# Designing a minibinder against the SaV-like protein

The target is the SaV-like protein of an uncultured Caudovirales phage.

Target sequence: MEPVSPSNFDEWKHHPVTKRLMKSLSNDREAMKEGLINGSFEDEAEVKGRCRAIAIILNLEYEDLFDPIQKKETSYE

Starting binder: MSKKEKEKEKEEEKFLELYAKILRLIFRKFFKKGRKDAKFAKELFIKFAESTGEYGKKLKKVINKVFDEVEEEAKKASQ

All structures and changes in binding described here are computed predictions, unconfirmed by measurement.

## The nonpolar faces of helices 1 and 2

Our template, the best design so far, is initially the starting binder. Its Leu25 touches target Val4, Leu65 and Phe66, its Phe30 target Ala53, Ile56 and Ile57, and its Phe45 target Leu21 and Ile57. Which way does affinity shift with Leu25 to Arg, Phe30 to Asp and Phe45 to Gln?

Result: Sharply downward, by prediction. No reliable bound arrangement emerges, probably because charged and polar groups are costly to bury against nonpolar surfaces.

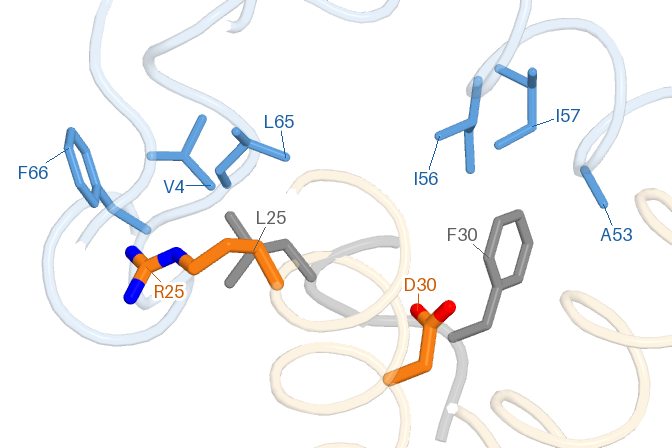
Leu25 to Arg and Phe30 to Asp, old side chains gray and new orange, with target Val4, Ala53, Ile56, Ile57, Leu65 and Phe66 in blue. Only one of the repeated predictions is pictured each time, with dashes for its possible hydrogen bonds; some don't hold up in repeat predictions, and the text doesn't count them.

Binder Tyr19 rests on target Trp12 and hydrogen-bonds to Thr18, while binder Phe40 covers target Arg50, Ala53 and Ile54. Do Tyr19 to Trp and Phe40 to Gln improve affinity?

Result: No, predicted affinity is steady, and the template stays. Trp19 touches target Trp12 and Leu21, Gln40 hydrogen-bonds to target Glu46, and binder Glu43 gains a salt bridge to target Arg50. These gains may simply balance the contacts surrendered.

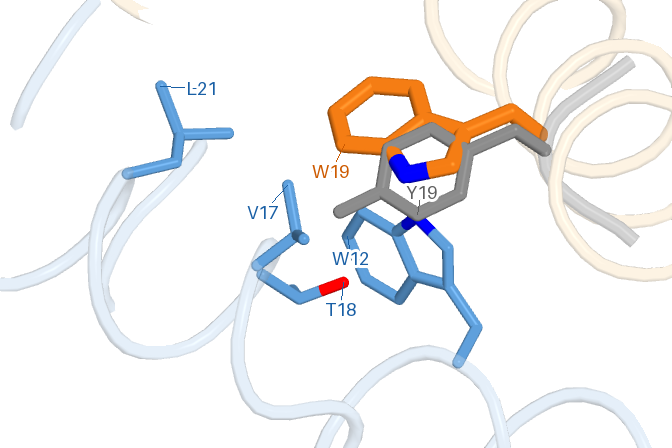
Tyr19 to Trp, with target Trp12, Val17, Thr18 and Leu21.

Binder Lys21 touches target Val4, Phe40 target Arg50, and Leu44 the target's Leu25 and Ile54. Would we anticipate weaker binding from Lys21 to Val, Phe40 to Tyr and Leu44 to Val?

Result: No, comparable binding is expected, so nothing is carried forward. Both valines keep their predecessors' partners, which may explain the tolerance, and Tyr40 hydrogen-bonds to target Glu46.

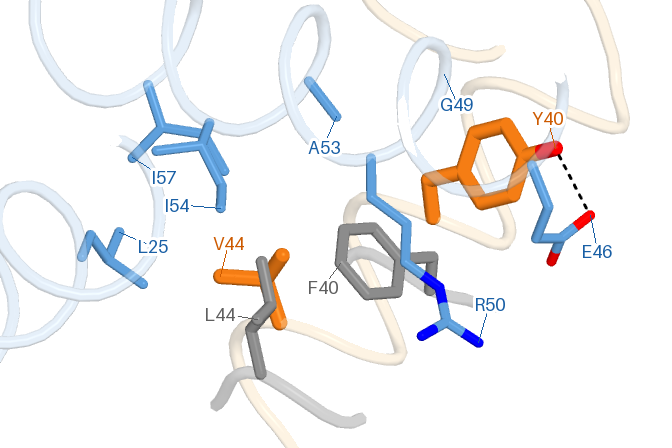
Phe40 to Tyr and Leu44 to Val, with target Leu25, Glu46, Arg50 and Ile54.

Binder Phe15 lies against target His15 and Val17, while binder Phe30 and Lys33 share target Ile56. What do Phe15 to Arg, Phe30 to Tyr and Lys33 to Met do to the interaction?

Result: They loosen it greatly in the prediction. The binder cannot be placed with confidence, so no contacts tell us which substitution matters most.

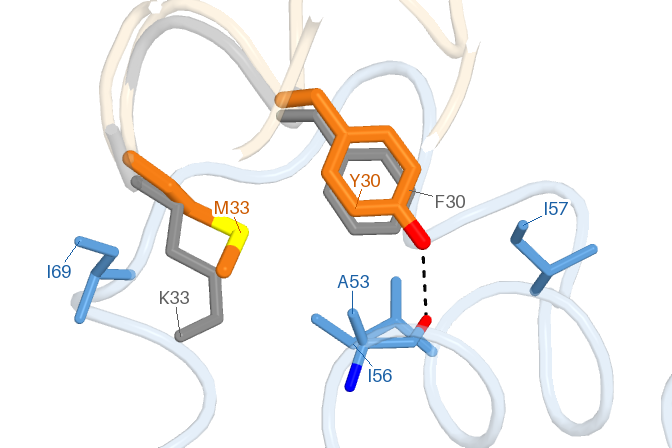
Phe30 to Tyr and Lys33 to Met, with target Ala53, Ile56, Ile57 and Ile69.

Binder Tyr19 meets target Trp12 and Thr18, and Phe30 meets target Ala53, Ile56 and Ile57. In which direction do Tyr19 to Leu and Phe30 to Tyr move affinity?

Result: Downward; predicted affinity drops. Leu19 only grazes target Trp12, and Tyr30 hydrogen-bonds to the backbone of target Ala53 but leaves Ile57. The new bond apparently cannot repay the lost packing.

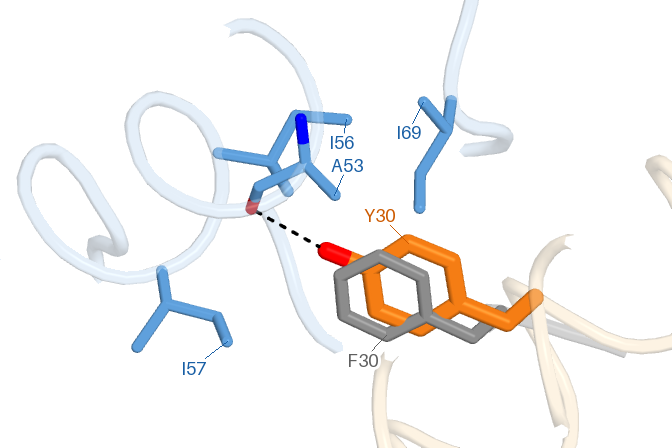
Phe30 to Tyr, with target Ala53, Ile56, Ile57 and Ile69.

Binder Leu18 nestles among target Asn8, Glu11 and Trp12, Lys36 has no lasting partner, and Phe40 covers target Arg50. Does affinity improve with Leu18 to Lys, Lys36 to Ser and Phe40 to Ala?

Result: No, computed affinity drops. Lys18 forms a salt bridge with target Glu11, as binder Glu43 does with target Arg50, but Ala40 loses steady contact. Charge pairs seem a poor exchange for nonpolar burial here.

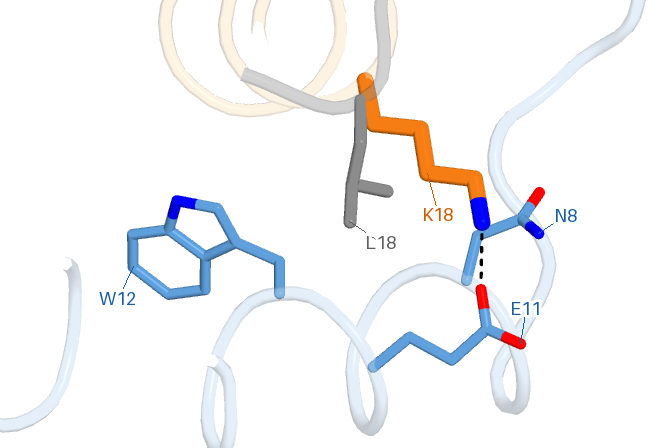
Leu18 to Lys, with target Asn8, Glu11 and Trp12.

## Helix 2 and its neighbors

Binder Phe40 sits on target Arg50, Ala53 and Ile54, whereas binder Thr52 has no consistent contact. Should we expect Phe40 to Tyr with Thr52 to Gln to bind less well?

Result: No, better binding is expected, and this variant becomes the template. Tyr40 lies along target Glu46, Gly49 and Arg50, Gln52 hydrogen-bonds to target Arg20, and binder Glu43 pairs with target Arg50. Since Tyr40 appeared earlier without a gain, glutamine's longer reach is a plausible contributor, though no variant isolates it.

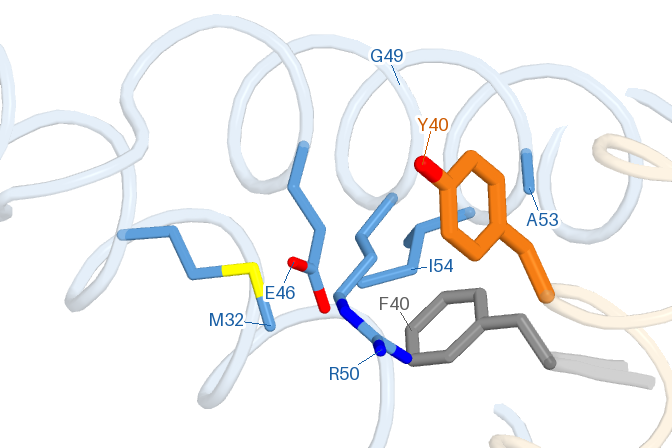
Phe40 to Tyr, with target Glu46, Gly49, Arg50, Ala53 and Ile54.

Binder Phe30 and Phe45 both reach target Ile57, and binder Glu43 pairs with target Arg50. How do Phe30 to Met, Glu43 to Asp and Phe45 to Leu affect the interaction?

Result: They are predicted to loosen it. Asp43 keeps the salt bridge, but neither Met30 nor Leu45 reaches target Ile57. Being nonpolar is apparently insufficient without the bulk to fill this site.

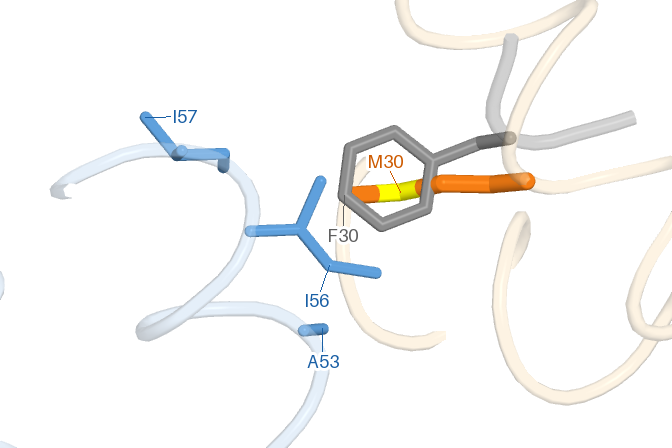
Phe30 to Met, with target Ala53, Ile56 and Ile57.

Binder Tyr19 leans on target Trp12, and Lys47 forms a salt bridge with target Asp28. Where does affinity go with Tyr19 to Trp and Lys47 to His?

Result: Neither way; predicted affinity is about unchanged, and the template stays. Trp19 adds contact with target Leu21 while His47 scarcely reaches target Asp28, so the effects may cancel.

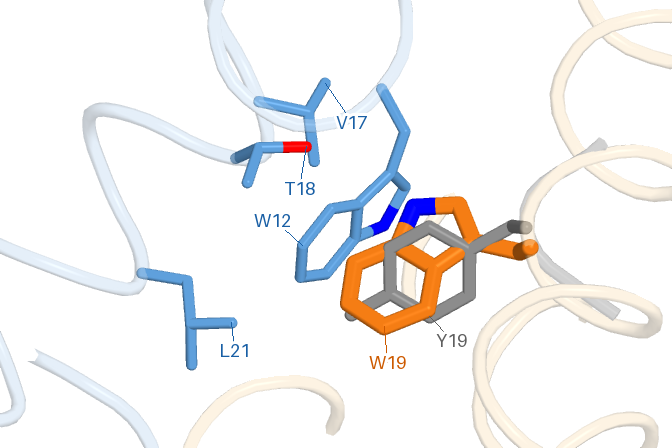
Tyr19 to Trp, with target Trp12, Val17, Thr18 and Leu21.

## Helix 1 and the ends of the target chain

Binder Lys21 touches target Glu2 and Val4, Leu25 spans target Val4 and Leu65, and Phe30 covers target Ala53, Ile56 and Ile57. Is affinity improved by Lys21 to Arg, Leu25 to Glu and Phe30 to Ile?

Result: No, modelled affinity falls steeply. Arg21 hydrogen-bonds to the target backbone at Glu2 and Pro3, but Ile30 retains only target Ile57. Glu25 puts a charge against target Leu65 and Phe66, probably at a high cost in shed water.

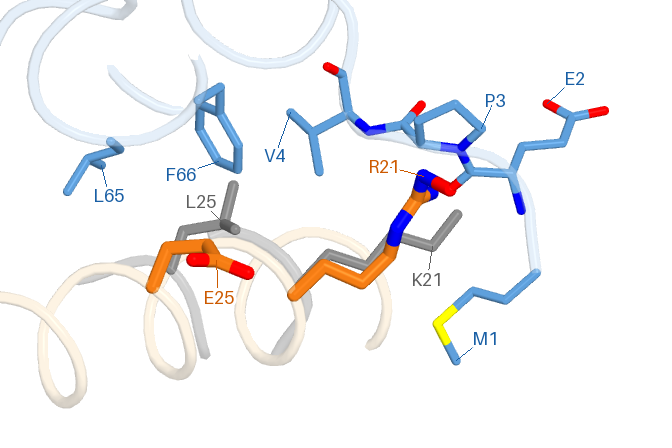
Lys21 to Arg and Leu25 to Glu, with target Glu2, Pro3, Val4, Leu65 and Phe66.

Binder Lys29 hydrogen-bonds to the backbone of target Asp64, with binder Leu25 and Phe30 on the patches just described. Would we anticipate weaker binding from Leu25 to Ile, Lys29 to Glu and Phe30 to Arg?

Result: Yes, far weaker binding is predicted. Ile25 keeps only target Leu65, Glu29 has no stable partner, and Arg30 merely brushes target Ala53. Target Asp64 may repel the glutamate, and arginine likely suits the nonpolar patch poorly.

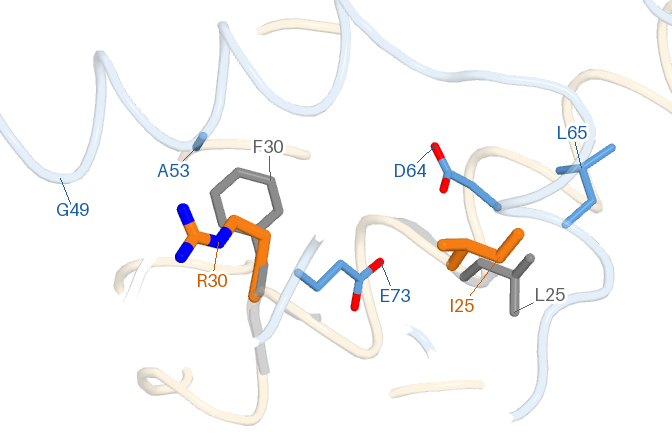
Leu25 to Ile and Phe30 to Arg, with the old binder laid onto the new pose near target Gly49, Ala53, Asp64 and Leu65.

Binder Phe15 contacts target Trp12, His15 and Val17, Lys21 touches target Glu2 and Val4, and Lys32 forms a salt bridge with target Asp67. What do Phe15 to Val, Lys21 to Arg and Lys32 to Arg do to the interaction?

Result: They tighten the modelled interaction, and all three enter the template. Val15 touches only target His15, and Arg32 rests against target Asp67. Arg21 hydrogen-bonds to target Asn8 and the Pro3 backbone, while binder Tyr19 bonds to target Thr18 again. Arginine's branched tip can serve several acceptors, which may help offset the lost ring.

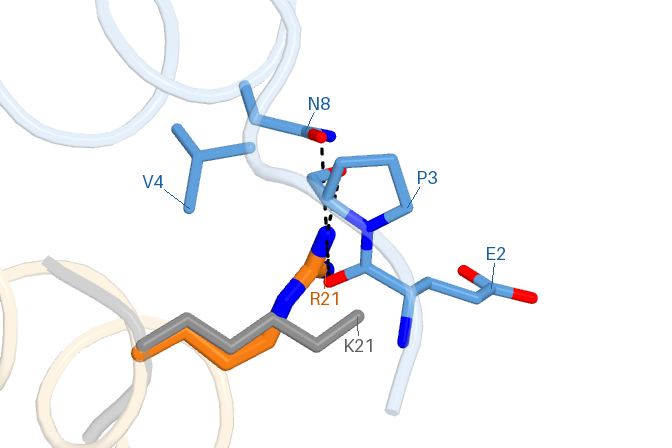
Lys21 to Arg, with target Glu2, Pro3, Val4 and Asn8.

## Around target Trp12

Binder Tyr19 now engages target Trp12, Val17 and Thr18, Arg24 touches target Met1, and Glu43 pairs with target Arg50. Which way do Tyr19 to His, Arg24 to Lys and Glu43 to Asp shift affinity?

Result: Downward, by prediction. His19 still bonds to target Thr18 and Asp43 keeps its salt bridge, but Lys24 loses target Met1 and binder Leu44 loses target Ala53. These modest changes do not clearly explain the drop.

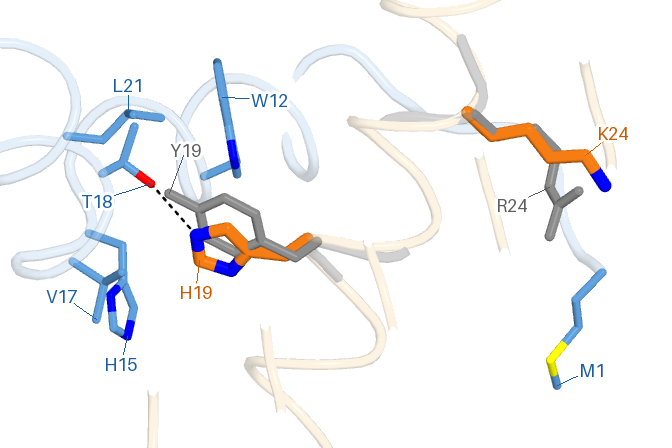
Tyr19 to His and Arg24 to Lys, with target Met1, Trp12, Val17 and Thr18.

Binder Val15 touches target His15, Tyr19 engages target Trp12, Val17 and Thr18, and Tyr55, on binder helix 3, meets target Val17. Do Val15 to Phe, Tyr19 to His and Tyr55 to Leu improve affinity?

Result: Yes, predicted affinity improves, making this the template. Phe15 regains target Trp12 and Val17, His19 hydrogen-bonds to target Trp12, and Leu55 keeps target Val17. Histidine also featured in the preceding loss, so its value may depend on its neighbors, perhaps by leaving room for the restored ring.

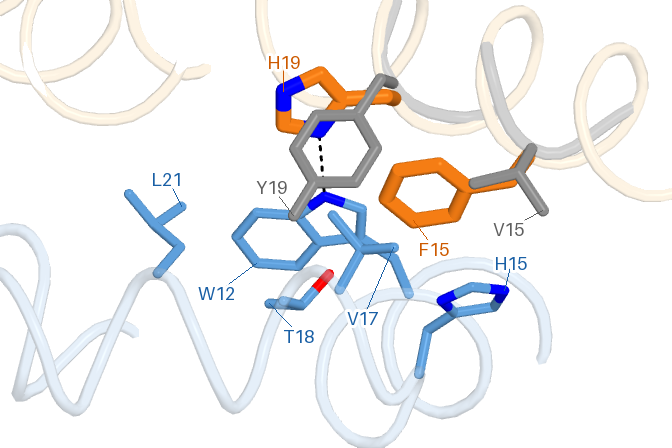
Tyr19 to His and Val15 to Phe, with target Trp12, His15, Val17 and Thr18.

Binder Leu18 contacts target Asn8, Glu11 and Trp12, His19 bonds to target Trp12, and Phe45 spans target Leu21 and Ile57. Should Leu18 to Val, His19 to Tyr and Phe45 to Tyr weaken binding?

Result: Yes, much weaker binding is expected. Val18 keeps only target Asn8, Tyr19 touches target Trp12 without the hydrogen bond, and Tyr45 loses target Ile57. Valine is probably too short, and a hydroxyl at position 45 may fit poorly among nonpolar neighbors.

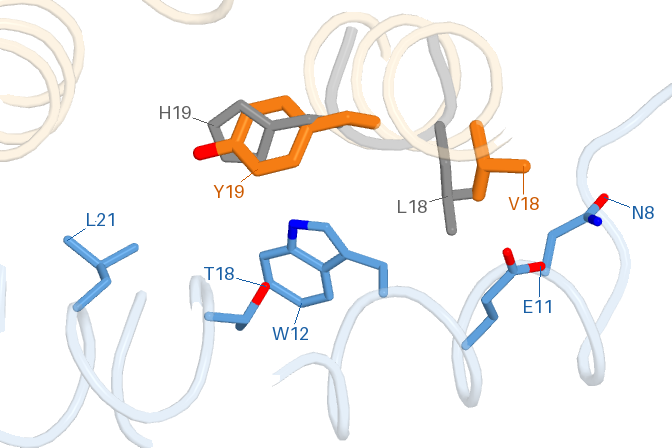
Leu18 to Val and His19 to Tyr, with target Asn8, Glu11 and Trp12.

## Along helix 1

Binder Phe15 covers target Trp12, His15 and Val17, while Lys29 runs along target Ile56 and Leu60 to bond with the Asp64 backbone. What happens to the interaction with Phe15 to Asn and Lys29 to Val?

Result: It is computed to loosen. Asn15 retains only target His15, and Val29 touches only target Leu65. Lysine seems to serve twice, packing with its stem and bonding with its tip, which valine cannot imitate.

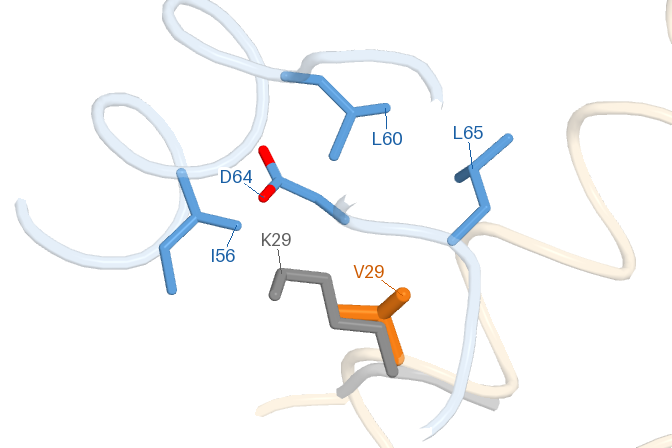
Lys29 to Val, with target Ile56, Leu60, Asp64 and Leu65.

Binder Ile22 fits among target Val4, Phe9 and Trp12, Leu25 among target Val4, Leu65 and Phe66, and Tyr40 along target Glu46, Gly49 and Arg50. How does affinity move with Ile22 to Ala, Leu25 to Phe and Tyr40 to Ser?

Result: Far downward in the prediction. Ala22 reaches only target Trp12, Phe25 trades target Phe66 for Pro3, and Ser40 makes no lasting contact. The two small side chains probably leave gaps that a larger one elsewhere cannot fill.

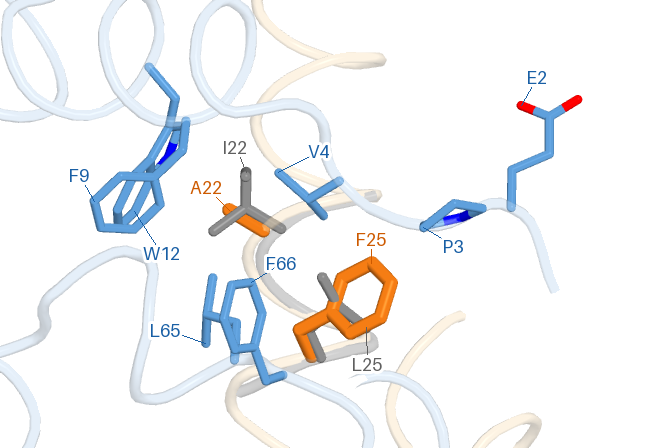
Leu25 to Phe and Ile22 to Ala, with target Pro3, Val4, Phe9, Trp12, Leu65 and Phe66.

## The whole interface

The best design is the last template, which carries Tyr19 to His, Lys21 to Arg, Lys32 to Arg, Phe40 to Tyr, Thr52 to Gln and Tyr55 to Leu. It is predicted to bind far better than the start, through a confidently modelled interface.

Final binder: MSKKEKEKEKEEEKFLELHARILRLIFRKFFRKGRKDAKYAKELFIKFAESQGELGKKLKKVINKVFDEVEEEAKKASQ

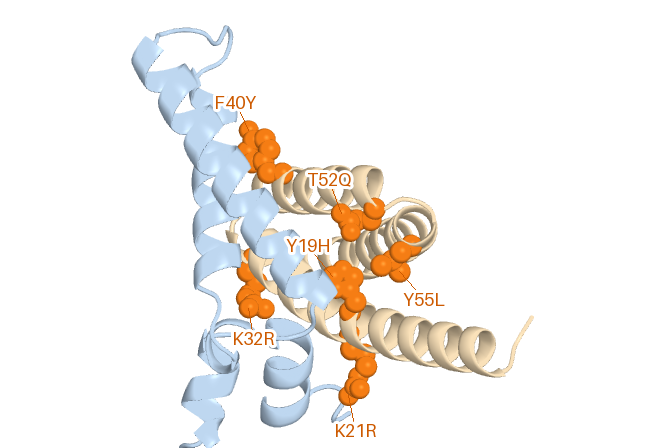
The final complex, target pale blue and binder pale orange, with side chains that differ from the start as orange spheres.

What does this target want? Every variant combines substitutions, so lessons about single positions are inferences. The predictions favor a well-filled nonpolar core: binder Phe15, Leu18 and Ile22 around target Trp12, binder Leu25 against target Val4, Leu65 and Phe66, and binder Phe30 and Phe45 on target Ile57. Binder Ile26 also belongs to this core but is untested.

Around it, they favor polar side chains long enough to reach a partner: Arg21 for target Pro3 and Asn8, Lys29 for target Asp64, Glu43 for target Arg50, and Gln52 for target Arg20. Binder position 19 accepts several rings, depending on its neighbors, and position 40 appears to need a sizeable side chain such as tyrosine.

The predictions argue against charges in the core and against small residues at binder positions 18, 22 and 40. Every variant that replaces binder Leu25, Phe30 or Phe45 is predicted to bind less well, even when it gains a hydrogen bond or salt bridge.